Interviewer: The target is the transcriptional repressor MprA from an unclassified Clostridium.

Its sequence is: MINEEIENLMRDTAHAAHNFKDILYGKMDKLLKEGEEGLVRSHILILHGLMGGELSMSELGNKLQVTKQNITVLVDKLERLGFVERVSSEKDRRVFLIKLNEKGKEYVKVNIEKYKNSFSDTFSKLNSDDLEAFKNAIVTLNEILPKLKDENSKLEVKNNDFL

The starting minibinder is: MKTENEIIVEKFQKALEILEKNADKKAEERSKYVLQIVAAIGVYDKADFFQNTLEEDHPLYKKLAKIMKRLKKVIERSEKAYEKAQ

Predicted structure:
């Protein structure tokens, strides 16, 4: 690969990643601003992360790459809204786990449906050829991107160390 | 005494100021505009991520919004310079 090809790929990749994120998160952010709960994107990610089971505060922070201070604040709001509860771990009673309760499960269900409808509307703007091309591009990316990861890509880098 | 969140936002502000200064300079190579664009997008995306770990009424939420708006202008200026360097 020549230097110009590498530089063009860097620029194009940065734009593609940003634009893709903007489309996906933009719909979520709009739905959250229309709601009355005063939630931000990380609240939704916490609720989604708890769909698979109970997690400690530390596990949530690590999974979502959120600081201990900020994850605590986010979880406290969800608890005040009645979406989550703190429970004692069966394996170690000194450890508290965060659990999605029934009100939280219902909120997630409704939110998923709203997001799915918004996503469907966004992609309905594509004709069938463009939609097929998009689907094929995503399949290709999902096949290739794992090949670019190495053992060091699994190390967590907090977002405060970007410089 | 500054909080962890304040320190992080100050890093975003400093990165913005560096990128703004670089956008004012005529680059000797087209490749330096590419590095500027990639860096500015990266800082923007990290600032967006961090902003969404704060509650919407947090004082730093609005400060990050201002930083991100200025980063968008840096990206736009750098793209125009990149196109003209052809």

Designer: All structures and outcomes here are computed predictions, unconfirmed by experiment.

Interviewer: The first trial changes the binder's asparagine 52 to glutamine. What happens?

Designer: Predicted affinity is about the same. On the binder's second helix, Gln52 keeps the contacts with the target's Arg41 and Ser42 and adds a hydrogen bond to the Arg41 backbone, without evident benefit. The starting design remains the parent, the best design so far.

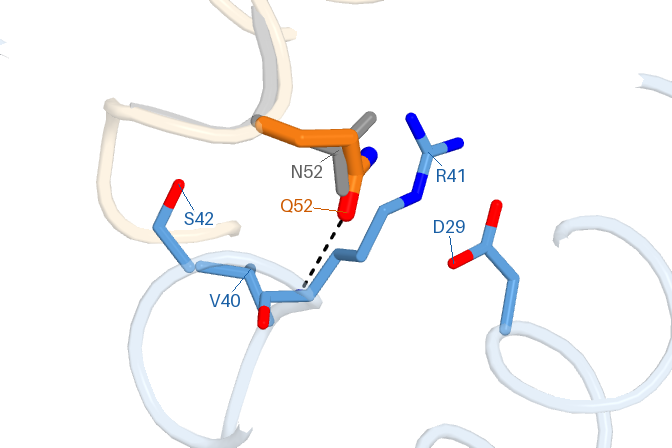
Asparagine 52 to glutamine, with the old side chain gray, the new one orange, and target residues including Arg41 and Ser42 blue. The close-ups each come from a single predicted structure, whose polar contacts are dashed; the discussion ignores those that don't recur across predictions.

Interviewer: What about phenylalanine 12 to leucine with phenylalanine 49 to aspartate?

Designer: The pair is predicted to bind much like the parent, so neither is kept. Binder position 12 has no lasting target contact either way. On the second helix, position 49 trades packing against the target's Gln65 for salt bridges to Lys21 and Arg41.

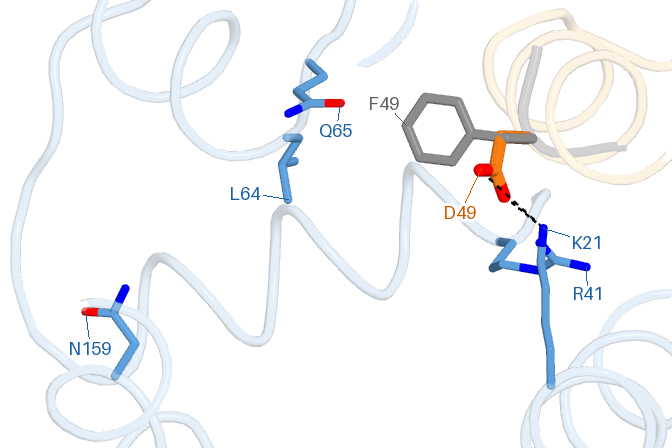
Phenylalanine 49 to aspartate, with the target's Lys21, Arg41 and Gln65.

Interviewer: And asparagine 52 to aspartate with glutamate 79 to asparagine?

Designer: Predicted affinity is lower. Asp52 adds hydrogen bonding but puts a negative charge near the target's Asp29. On the third helix, Asn79 keeps the hydrogen bond to the target's His15 but loses the salt bridge to Arg11. Either mutation could be responsible.

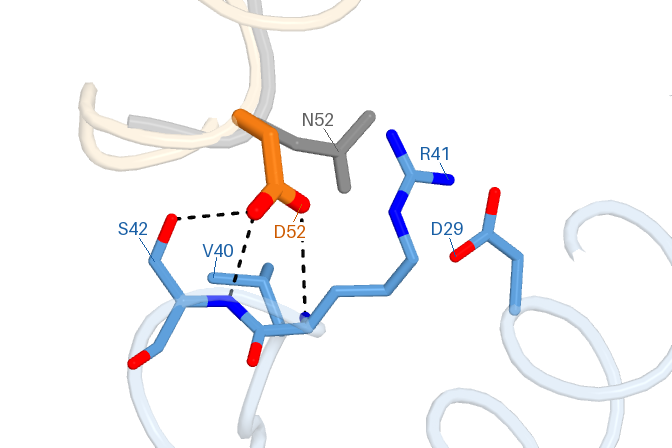
Asparagine 52 to aspartate, with the target's Asp29, Arg41 and Ser42.

Interviewer: How does asparagine 52 to tyrosine fare?

Designer: It is about as likely to bind, by the model, and the parent stays. Tyr52 adds packing against the target's Asp29 and Val40, while the backbone hydrogen bonds with Ser42 persist. Reliance on the backbone may explain why different neutral side chains fit here.

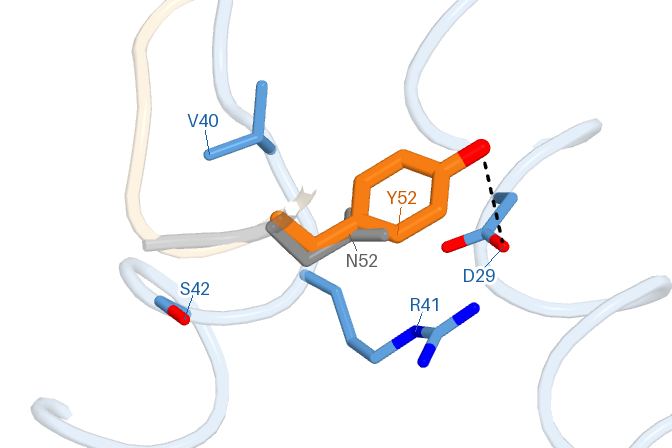
Asparagine 52 to tyrosine, with the target's Asp29, Val40, Arg41 and Ser42.

Interviewer: What comes of asparagine 5 to aspartate with isoleucine 8 to tyrosine?

Designer: That design is predicted to bind far more weakly. On the first helix, position 5 switches its hydrogen bond from the target's Asn70 to Thr67, while position 8 has no stable contact before or after. The binder's Glu55 also leaves the target's Val73 for a salt bridge with Lys77. This end of the binder may sit differently, but the mutations' effects cannot be separated.

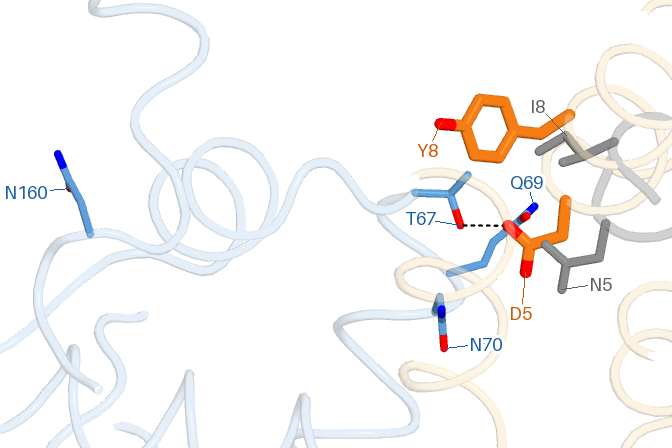
Asparagine 5 to aspartate and isoleucine 8 to tyrosine, with the target's Thr67, Gln69 and Asn70.

Interviewer: What about asparagine 52 to glutamine with tyrosine 82 to leucine?

Designer: Predicted affinity is higher, and this becomes the parent. Gln52 again bonds to the target's Arg41 backbone. On the third helix, Leu82 still rests against the target's Arg11 but gives up tyrosine's hydrogen bond to Asn8. The binder's Arg30 now bonds to that Asn8, touches the target's Glu4 and forms a salt bridge with its Glu7. Since Gln52 alone changes little, the smaller leucine probably matters, perhaps by making room for Arg30.

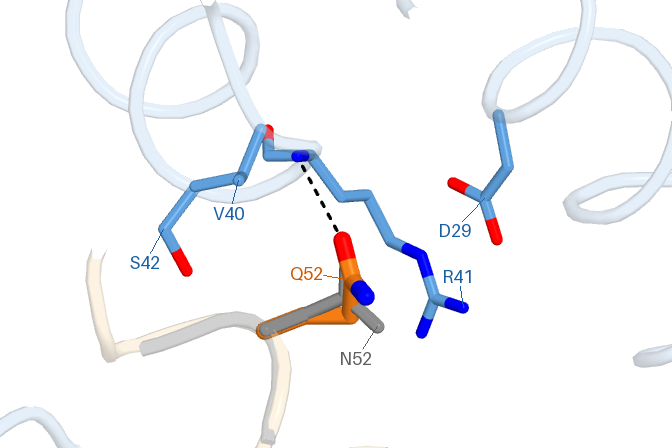
Asparagine 52 to glutamine, with the target's Val40, Arg41 and Ser42.

Interviewer: And phenylalanine 49 to aspartate on this parent?

Designer: It is predicted to bind more tightly and is carried forward. Asp49 again exchanges packing against the target's Gln65 for salt bridges with Lys21 and Arg41, a basic patch that plausibly suits a carboxylate. Those bridges also form in the earlier paired trial, so Leu12 or the different parent may mask the benefit there.

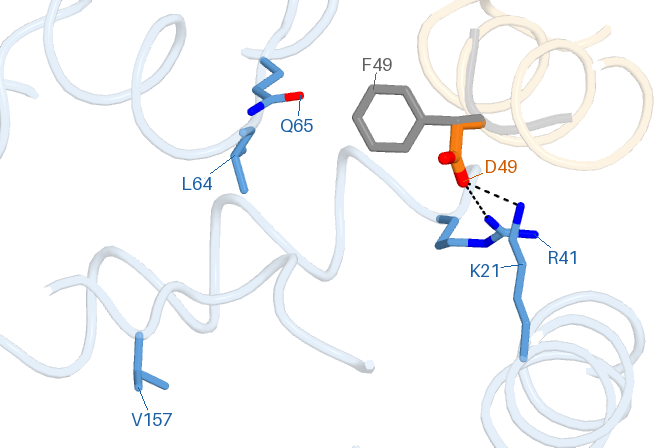
Phenylalanine 49 to aspartate, with the target's Lys21, Arg41 and Gln65.

Interviewer: What does aspartate 45 to leucine do?

Designer: Predicted affinity hardly moves, so the parent stands. On the second helix, Leu45 loses the hydrogen bond to the target's His18 but adds packing against Ala17. Nearby, the binder's Val38 and Ile41 lose contact with the target's Ala14 and His18, respectively. Gains and losses may cancel.

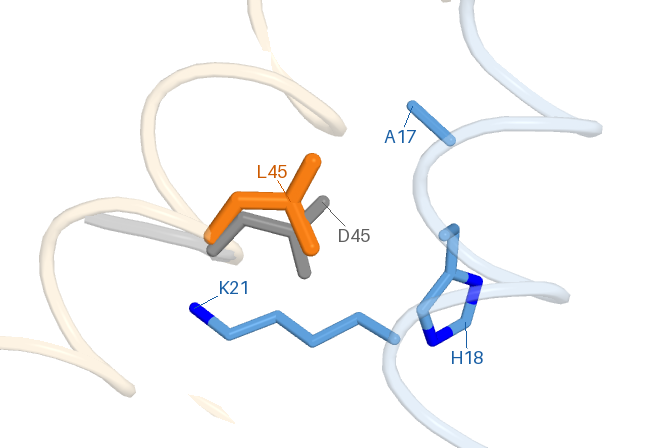
Aspartate 45 to leucine, with the target's Ala17, His18 and Lys21.

Interviewer: How about alanine 27 to serine?

Designer: By the model, binding is about equally likely, and alanine stays. This binder loop position makes no consistent target contact, with or without the hydroxyl.

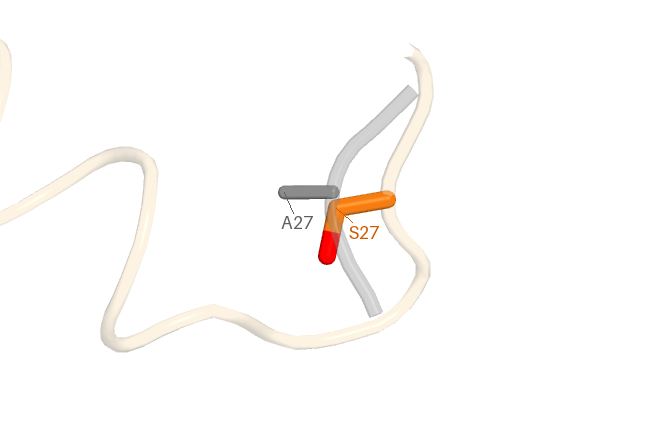
Alanine 27 to serine, with no target residue close enough to draw.

Interviewer: And alanine 39 to isoleucine?

Designer: Predicted affinity is essentially unchanged, so it is not kept. Although position 39 lies on the second helix among interface residues, neither side chain steadily engages the target.

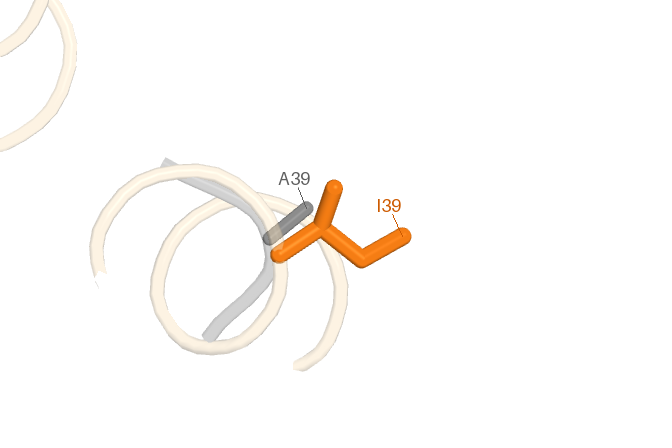
Alanine 39 to isoleucine, with no target residue near enough to show.

Interviewer: What happens with glutamate 79 to methionine?

Designer: The design is less likely to bind, by the model. Met79 lies against the target's His15 but loses both the hydrogen bond to it and the salt bridge to Arg11. The binder's Arg30 also ends up near that positive Arg11. Packing appears to be a poor substitute for the acid here.

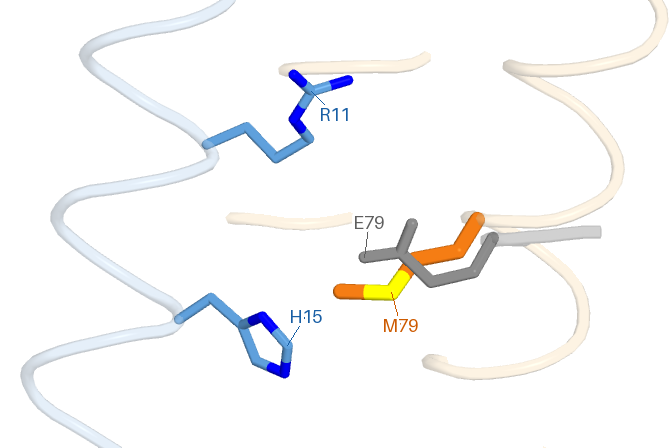
Glutamate 79 to methionine, with the target's Arg11 and His15.

Interviewer: What about aspartate 24 to asparagine with glutamate 55 to leucine?

Designer: Predicted binding is comparable, and the parent is retained. Position 24, on the first helix, has no regular target partner in either form. In a binder loop, Leu55 keeps the contact with the target's Val73 and adds packing against Lys77, suggesting that a negative charge is dispensable there.

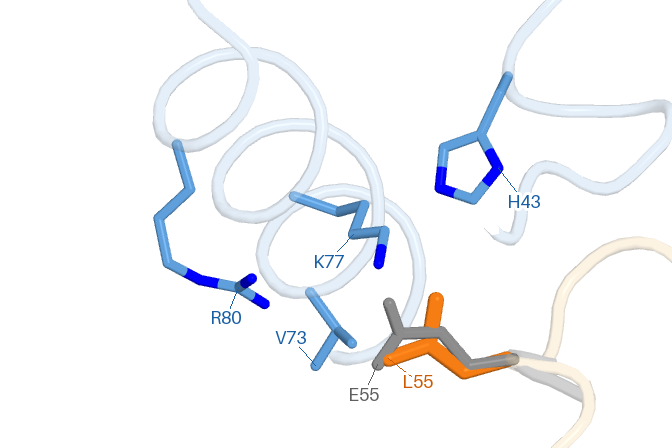
Glutamate 55 to leucine, with the target's Val73, Lys77 and Arg80.

Interviewer: And alanine 27 to serine with alanine 85 to leucine?

Designer: Predicted affinity stays level, and neither is adopted. Both the loop position and position 85, near the end of the third helix, lack persistent target contacts before and after.

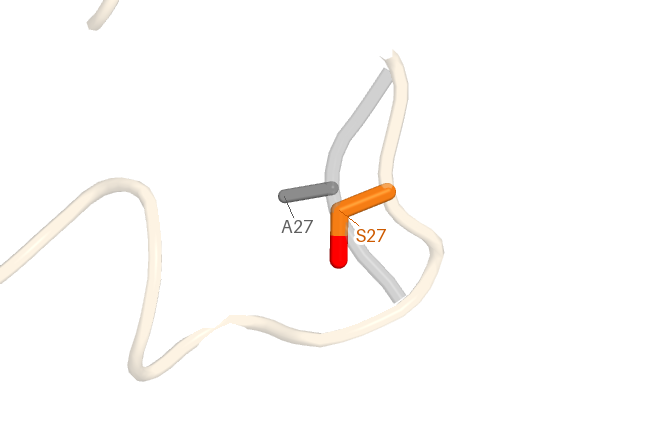
Alanine 27 to serine, with no target residue within drawing range.

Interviewer: How does serine 31 to arginine fare?

Designer: It is predicted to bind far more weakly. Ser31, on the second helix, only grazes the target's Glu7, whereas Arg31 packs against it and forms a salt bridge. Those contacts don't explain the loss. Crowding beside the binder's Arg30, which already pairs with Glu7, is one possibility.

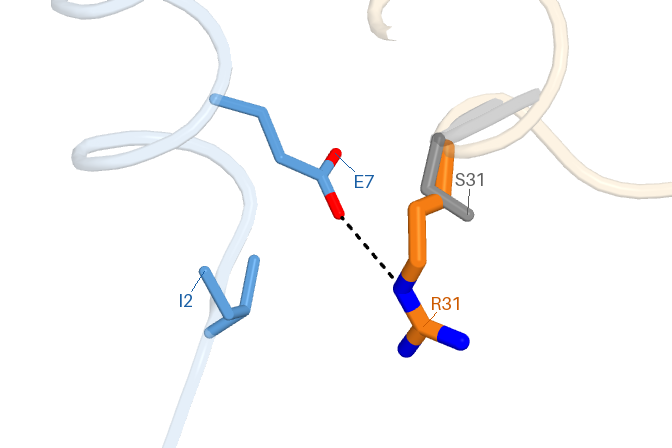
Serine 31 to arginine, with the target's Ile2 and Glu7.

Interviewer: What does glutamate 55 to lysine do?

Designer: Predicted affinity is lower. Lys55 retains only a faint contact with the target's Val73. Since leucine is tolerated here, the likelier problem is the added positive charge near the target's Lys77 and Arg80, or the weakened packing.

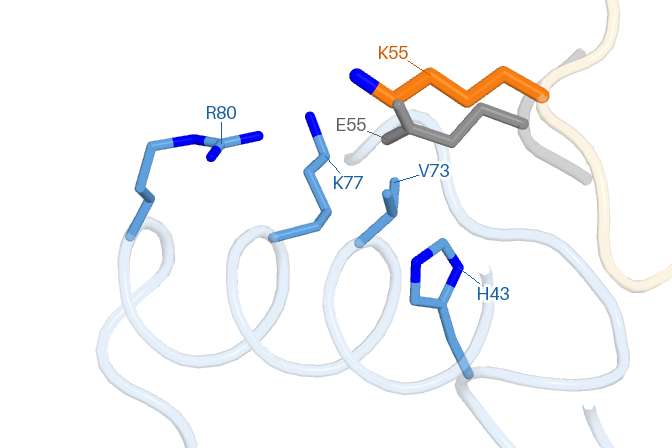
Glutamate 55 to lysine, with the target's Val73, Lys77 and Arg80.

Interviewer: What about glutamate 79 to lysine with leucine 82 to arginine?

Designer: By the model, that design is less likely to bind. Lys79 loses the contacts with the target's Arg11 and His15, and Arg82 replaces packing against Arg11 with a like charge beside it. Both plausibly hurt, though this trial isolates neither.

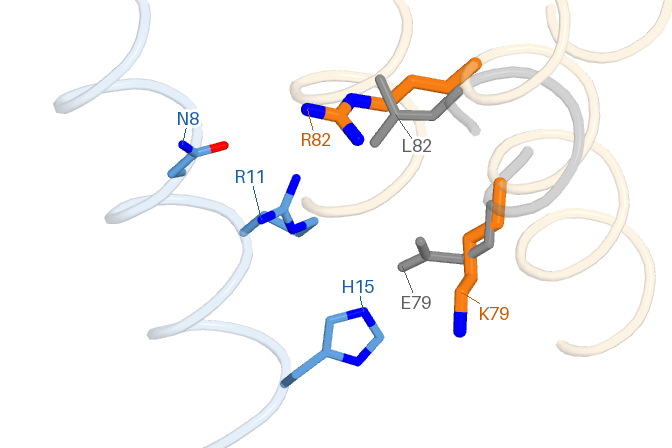
Glutamate 79 to lysine and leucine 82 to arginine, with the target's Asn8, Arg11 and His15.

Interviewer: And aspartate 45 to leucine with glutamate 55 to leucine?

Designer: It is predicted to bind about as tightly as the parent, which stays. The leucines add packing against the target's Ala17 and Lys77. However, position 45 loses its hydrogen bond to the target's His18 and its packing against Lys21, and the binder's Val38 and Ile41 again shed contacts.

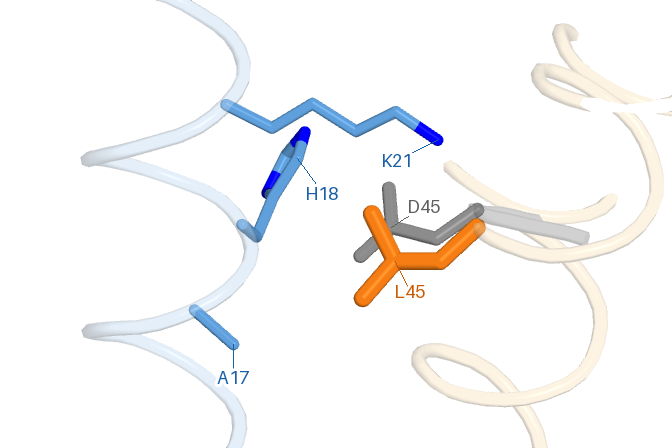
Aspartate 45 to leucine, with the target's Ala17, His18 and Lys21.

Interviewer: Which design is best overall?

Designer: The one combining phenylalanine 49 to aspartate, asparagine 52 to glutamine and tyrosine 82 to leucine, which is predicted to bind more tightly than the start.

Its sequence is: MKTENEIIVEKFQKALEILEKNADKKAEERSKYVLQIVAAIGVYDKADDFQQTLEEDHPLYKKLAKIMKRLKKVIERSEKALEKAQ

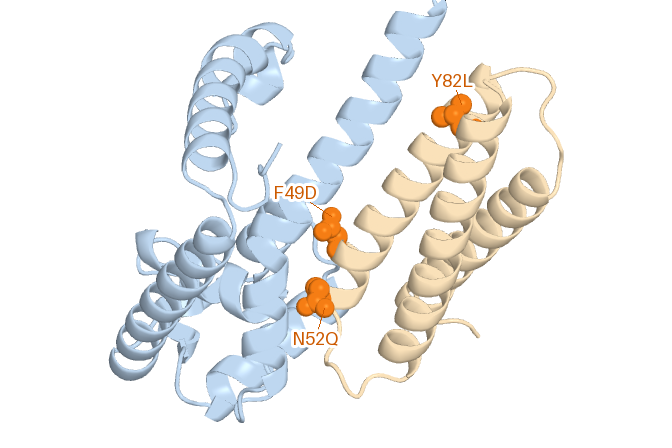
The final complex, with the target pale blue, the binder pale orange and the mutated side chains as orange spheres.

Interviewer: What does this target want from a binder?

Designer: The predictions favor a nonpolar helical face flanked by matched charges. The binder's Val34, Ile37, Val38, Ile41 and Tyr44 lie along the target from Glu7 to His18, though no trial varies them. Acids are favored at binder position 49, joining Asp48 opposite the target's Lys21 and Arg41, and at position 79, opposite its Arg11 and His15. Leucine suits position 82, with the binder's Arg30 reaching the target's Glu4, Glu7 and Asn8.

Binder position 52 accepts asparagine, glutamine or tyrosine, all preserving the backbone bonds to the target's Ser42, while positions 45 and 55 accept an acid or leucine. The predictions argue against arginine at 31, lysine at 55 and replacing Glu79. Paired mutations also cast doubt on aspartate at 5 or 52, tyrosine at 8 and arginine at 82. Changes away from the interface bring no predicted gain, and even a new salt bridge can accompany much weaker predicted binding.